The target was an alcohol dehydrogenase-like N-terminal domain-containing protein.

Target sequence: MATMKAAVIYEAGGPEVLKLEQRPIPKPEAGWVLIRVKAFGLNRSELFTRQGHSPGVAFPRILGIEATGLVEEAPGGEFAKGDVVATAMGGMGRAFDGGYAKFTCVRAGQIQ

Starting minibinder sequence: EKVESVNILDPEGTVVQVRFKGKDFVFFFEEDDDPNTPLVMTYRGYQIVAIKKSDSIRVEVEKLN

Modelled complex:
């Protein structure tokens, strides 16, 4: 089982709730794309989510609402491995795990 | 334009934090990266470009329009 380093929170709180852990690399289903993360920005939105101020966020959660990187796997064929892509919002880092990780998995339709 | 700061976060020089116009960005370089593909983020109409050369890291910004 392949793993990756990721920044995860298990509860709302101060900066100390952010834990660096080894987590499974997500396996994309058709319509989702696995991205090897090369860069991300740090946004106030992530601070608000860490503090418990983003409604509907379920823990544990990998934070991060934007990333750029290289497509690692796209089983629906929307992208080829190695394509340089960017993605933001669309639920990442809130409704599903976000970009504070070596890999992130997002819906193909939110990729730019 | 110039970035406000560039901080290398690891001893191998592979994780780089850049501050530009009050926002922080983190870039990750790997040994098997294509040297002709720079790492890029966009912000406030600028492109922030990070390039790892043989023994140095170069960070530049370019206005998009």

Every effect described here rests on a model's assessment of the interface, so structures and outcomes alike were computed rather than measured.

## Variant 1: positions 23, 27 and 41

Mutating the binder with K23Y, F27Y and M41T gave a far poorer predicted binder. It could not be placed reliably on the target. In the starting design, K23 had formed a salt bridge with target E66, F27 had rested against target A39, and M41 had reached target A39, F40, E66 and T68. Losing lysine's charge or methionine's reach could have hurt, but the mutations were not separated.

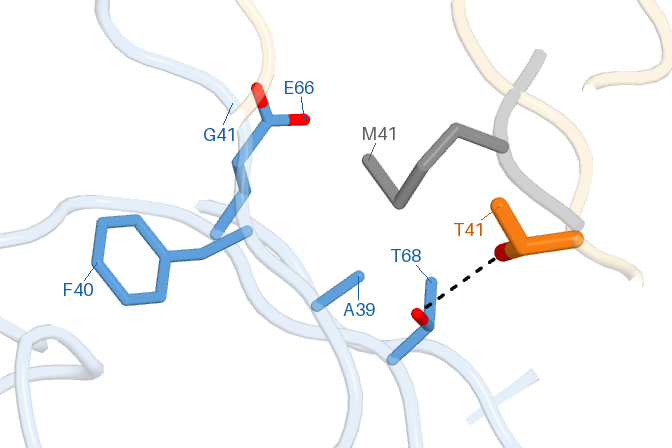
M41T near target A39, F40, E66 and T68, with the old side chain gray, the new one orange and target residues blue. Here and below, any dashes link polar atoms that lie close in one sampled model; the description keeps to bonds found in a majority of the models.

## Variant 2: position 30

E30V alone made a much poorer predicted binder than the start. In a binder loop, E30 had formed salt bridges with target R36 and K38, whereas valine only grazed target K38 and K102. This basic patch appeared to need an acidic partner.

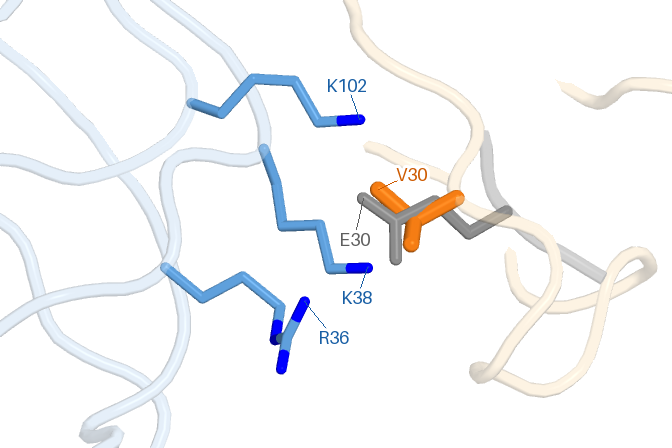
E30V beside target R36, K38 and K102.

## Variant 3: positions 25, 29 and 30

With F25Y, F29M and E30F, the design was again a far poorer predicted binder. No dependable pose emerged. Binder F25 had lain against target G41, while F29 had only brushed target K38. Removing the charge at position 30 may have been enough, given the previous result.

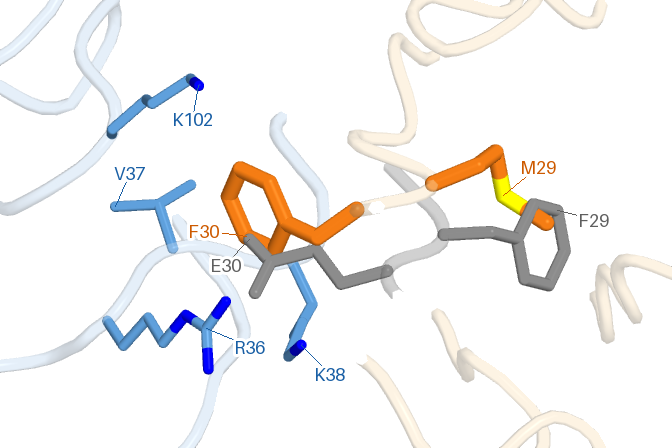
E30F and F29M near target R36, K38 and K102.

## Variant 4: positions 25, 28 and 29

F25V, F28W and F29R together produced a much poorer predicted binder. In the binder's third strand, tryptophan kept the backbone pairing with target K38 and added contacts with target K5, V37, A101 and K102. Valine, however, hardly reached target G41, and arginine found no lasting partner. Glycine has no side chain, so covering it may take a large residue.

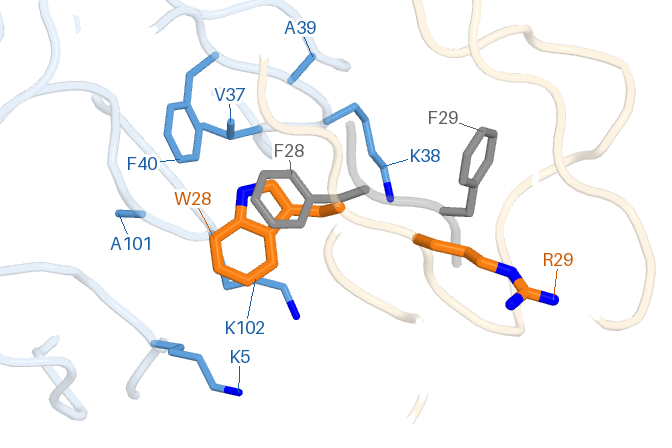
F28W and F29R with target K5, K38, F40 and K102.

## Variant 5: positions 25, 26 and 29

Next came F25D, V26M and F29Y, also a far poorer predicted binder. Its position on the target was uncertain. Binder V26 had paired its backbone with target F40. Methionine favors strands less than valine does, and aspartate is a poor substitute for an aromatic ring, so either could have unsettled this pairing.

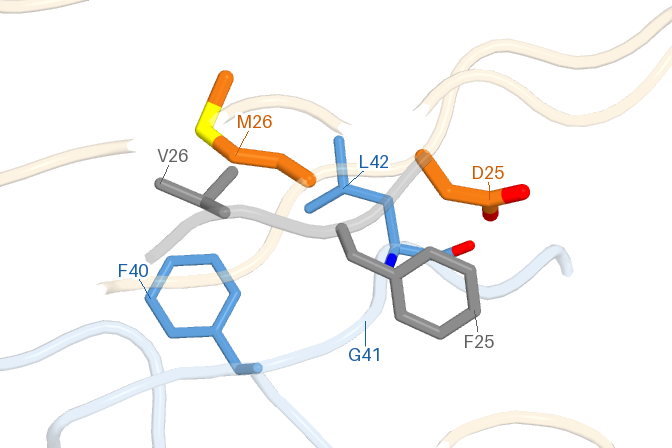
V26M and F25D laid onto the earlier design's pose, near target F40, G41 and L42.

## Variant 6: positions 25, 28 and 40

The combination of F25I, F28W and V40P was a poorer predicted binder. Isoleucine only skimmed target G41, while tryptophan again spread toward target K5, A101 and K102. In the binder's fourth strand, proline lost the backbone hydrogen bond that V40 had made to target T68, consistent with its lack of an amide hydrogen.

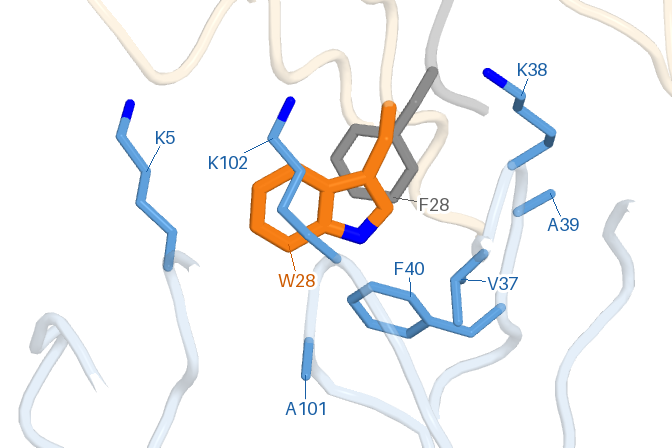
F28W among target K5, F40, A101 and K102.

## Variant 7: position 23

On its own, K23N yielded a far poorer predicted binder. The model found no convincing placement. Lysine had touched target G41, hydrogen-bonded to target N43 and formed the salt bridge with target E66. Asparagine is polar but shorter and neutral, suggesting that this site needed reach, positive charge or both.

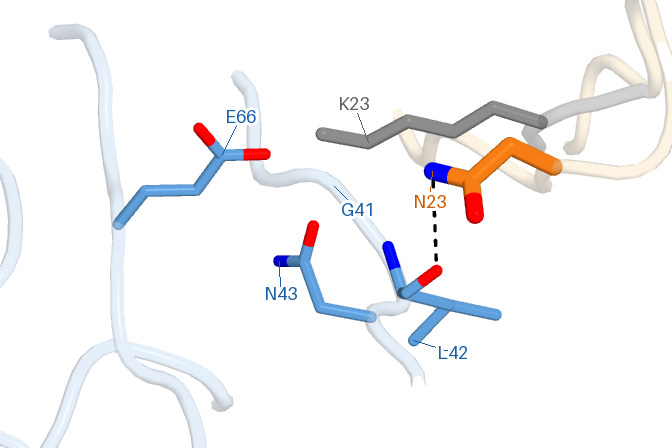
K23N near target G41, N43 and E66.

## Variant 8: position 28

F28L gave a better predicted binder and became the running best. Leucine kept the backbone pairing with target K38 and still sat against target K38 and F40, although an additional hydrogen bond to K38 disappeared. Binder V26 gained contact with target L42. That shift also occurred in poorer variants, so the contacts did not clearly explain the gain.

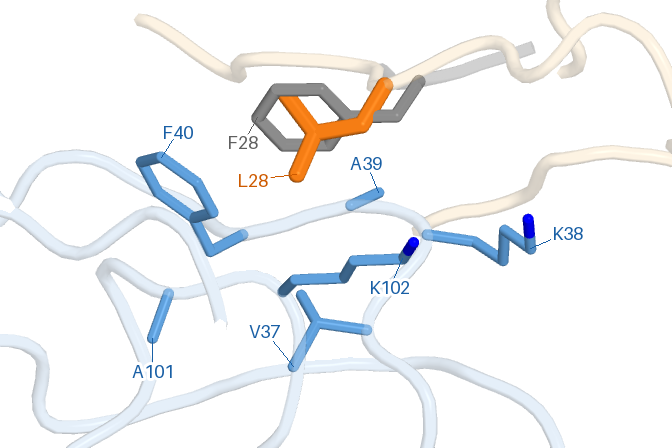
F28L beside target K38 and F40.

## Variant 9: positions 23, 28 and 39

Adding K23F, L28Y and L39Y to the running best left a much poorer predicted binder. There was no trustworthy pose. Both binder leucines had touched target K38, and tyrosines may have crowded it, but losing the lysine at position 23 was already a plausible explanation.

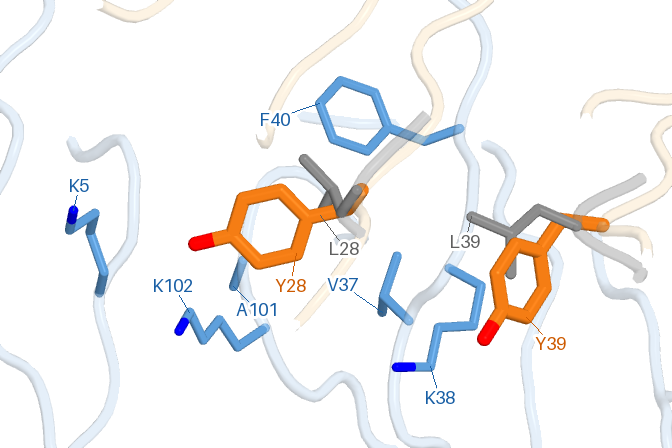
L28Y and L39Y around target K38 and F40.

## Variant 10: positions 10, 39 and 40

A better predicted binder came from D10N, L39I and V40T, and all were carried forward. Isoleucine kept the contact with target K38 and added target T68, while threonine preserved the backbone hydrogen bond to T68. Binder L28 shifted from target F40 toward V37, and binder M41 lost touch with T68. Loop position 10 made no stable contact before or after. Isoleucine and threonine both suit strands, but no mutation could be credited individually.

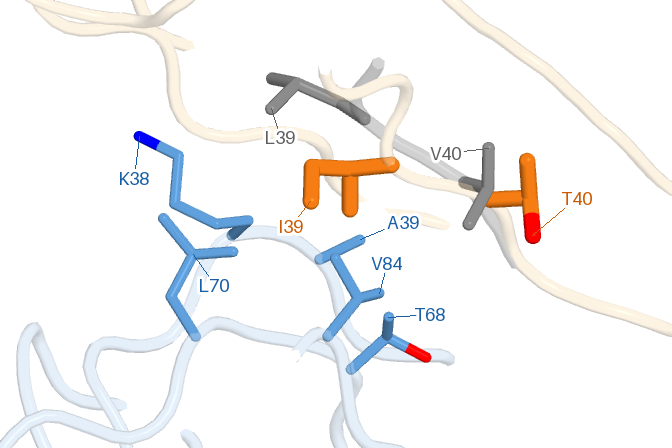
L39I and V40T near target K38 and T68.

## Variant 11: positions 28, 39 and 40

L28A, I39D and T40N made a far poorer predicted binder than the new running best. Alanine retained the backbone pairing with target K38 but lost leucine's packing against target V37 and K38. Aspartate gained a salt bridge with K38 and lost contact with target T68, to which asparagine still hydrogen-bonded. The new charge pair apparently could not offset reduced packing or weaker strand preference.

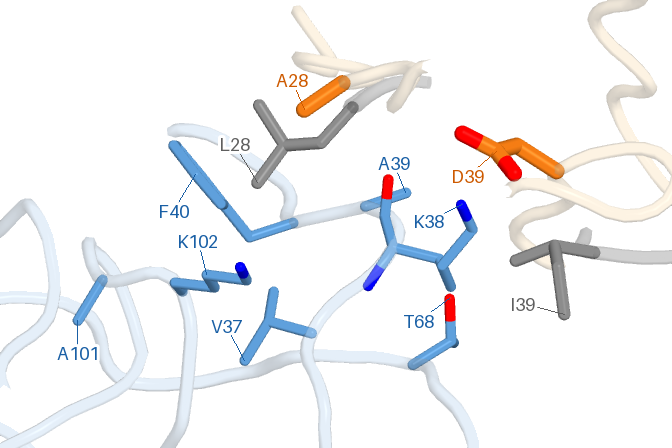
L28A and I39D near target V37, K38 and T68.

## Variant 12: positions 25, 30 and 38

Introducing F25I, E30K and P38Q resulted in a poorer predicted binder. Isoleucine again made only glancing contact with target G41. Lysine gave up the salt bridge with target R36 and brought positive charge to a basic patch. Binder D33 also lost its salt bridge with target K38, and binder T40 its hydrogen bond to target T68. Binder position 38 stayed out of steady contact.

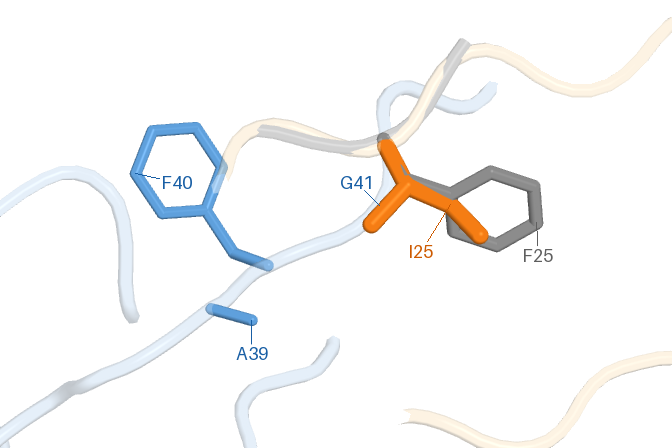
F25I beside target A39, F40 and G41.

## Variant 13: positions 28, 39 and 40

The variant carrying L28F, I39F and T40V was a poorer predicted binder. Binder F28 traded contact with target V37 for F40, and binder F39 traded target T68 for L70. Valine kept the hydrogen bond to T68, but binder V26 lost contact with target L42. The added bulk may have shifted the fit, though no single cause was isolated.

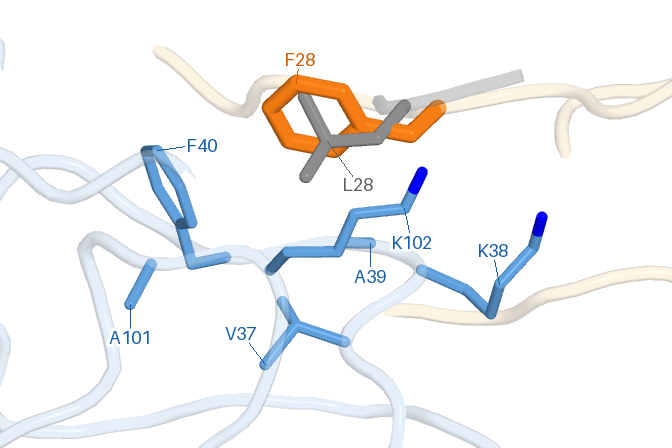
L28F near target V37, K38 and F40.

## Variant 14: positions 28, 49 and 63

Combining L28F with V49L and K63R gave a better predicted binder, which became the running best. Phenylalanine again touched target K38 and F40 and kept the backbone hydrogen bonds. Positions 49 and 63, in the binder's fifth and sixth strands, had no persistent target contact before or after. The contacts left the gain unexplained, and the preference at position 28 seemed to depend on the rest of the binder.

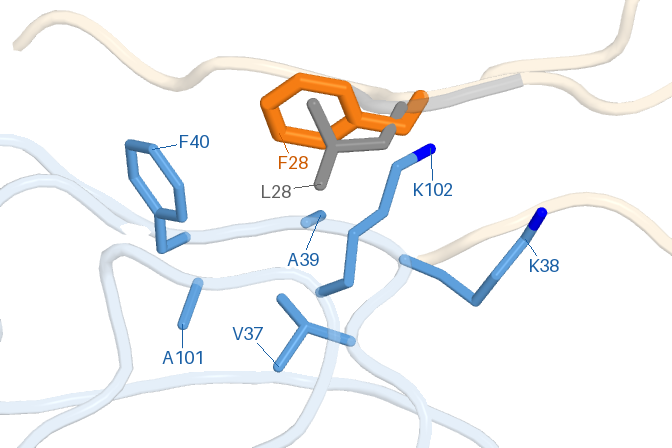
L28F with target V37, K38 and F40.

## Variant 15: positions 23, 26 and 27

K23E, V26T and F27L turned the running best into a far poorer predicted binder. No reliable complex was obtained. Glutamate would be expected to repel target E66, and threonine put a polar group where valine had touched target F40 and L42. Leucine removed the ring that had lain against target A39.

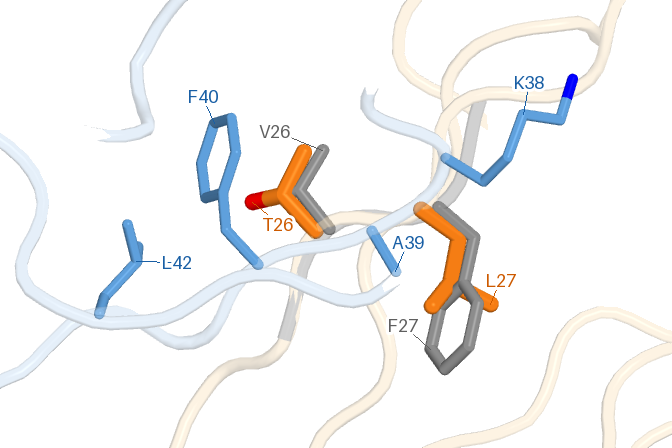
V26T and F27L laid onto the earlier design's pose, near target A39, F40 and L42.

## Variant 16: position 27

F27Y alone was neither a better nor a poorer predicted binder, and it was not kept. Tyrosine rested against target A39 as phenylalanine had, so its hydroxyl seemed tolerated. This suggested that the first variant had suffered mainly from K23Y, M41T or both.

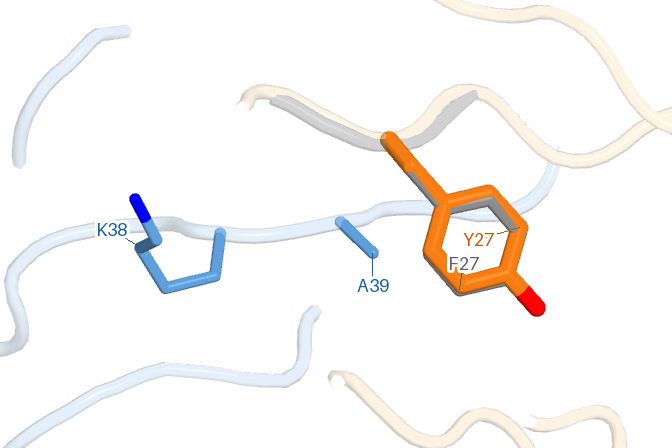
F27Y beside target K38 and A39.

## What the predictions favor

The overall best was variant 14, a far better predicted binder than the start, with a confidently modelled interface. It differed from the start by D10N, L39I, V40T, V49L and K63R.

Final sequence: EKVESVNILNPEGTVVQVRFKGKDFVFFFEEDDDPNTPITMTYRGYQILAIKKSDSIRVEVERLN

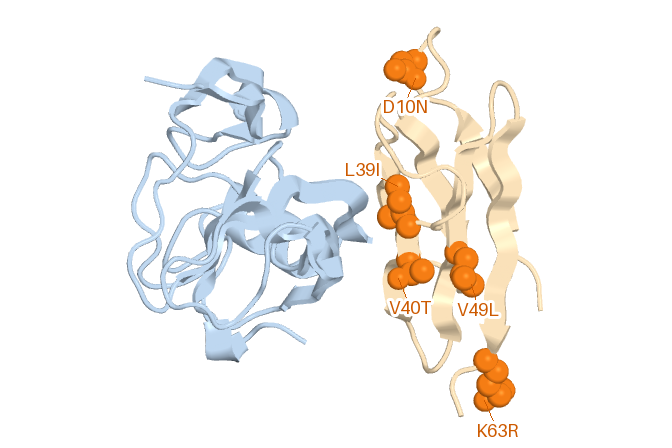
The final complex, with the target pale blue, the binder pale orange and the side chains that differ from the start as orange spheres.

The predictions favored a binder strand whose D24, V26 and F28 paired backbones with target L42, F40 and K38. Complementary charges flanked it. Binder K23 met target E66 and N43, while binder E30 met target R36, K38 and K102, with binder D33 also engaging K38. Single mutations gave the clearest support to the lysine at 23 and the glutamate at 30.

Between those charges, the favored binder side chains were phenylalanine at 25 over target G41, valine at 26, phenylalanine or tyrosine at 27, and leucine or phenylalanine at 28, depending on context. The neighboring strand contributed I39 against target K38, the backbone of T40 bonded to target T68, and M41 against target A39, F40 and E66.

Above all, the predictions argued against removing or reversing the charges at binder positions 23 and 30. On weaker evidence from combined mutations, they also disfavored smaller residues at 25, alanine or tryptophan at 28, aromatic residues or aspartate at 39, and proline at 40.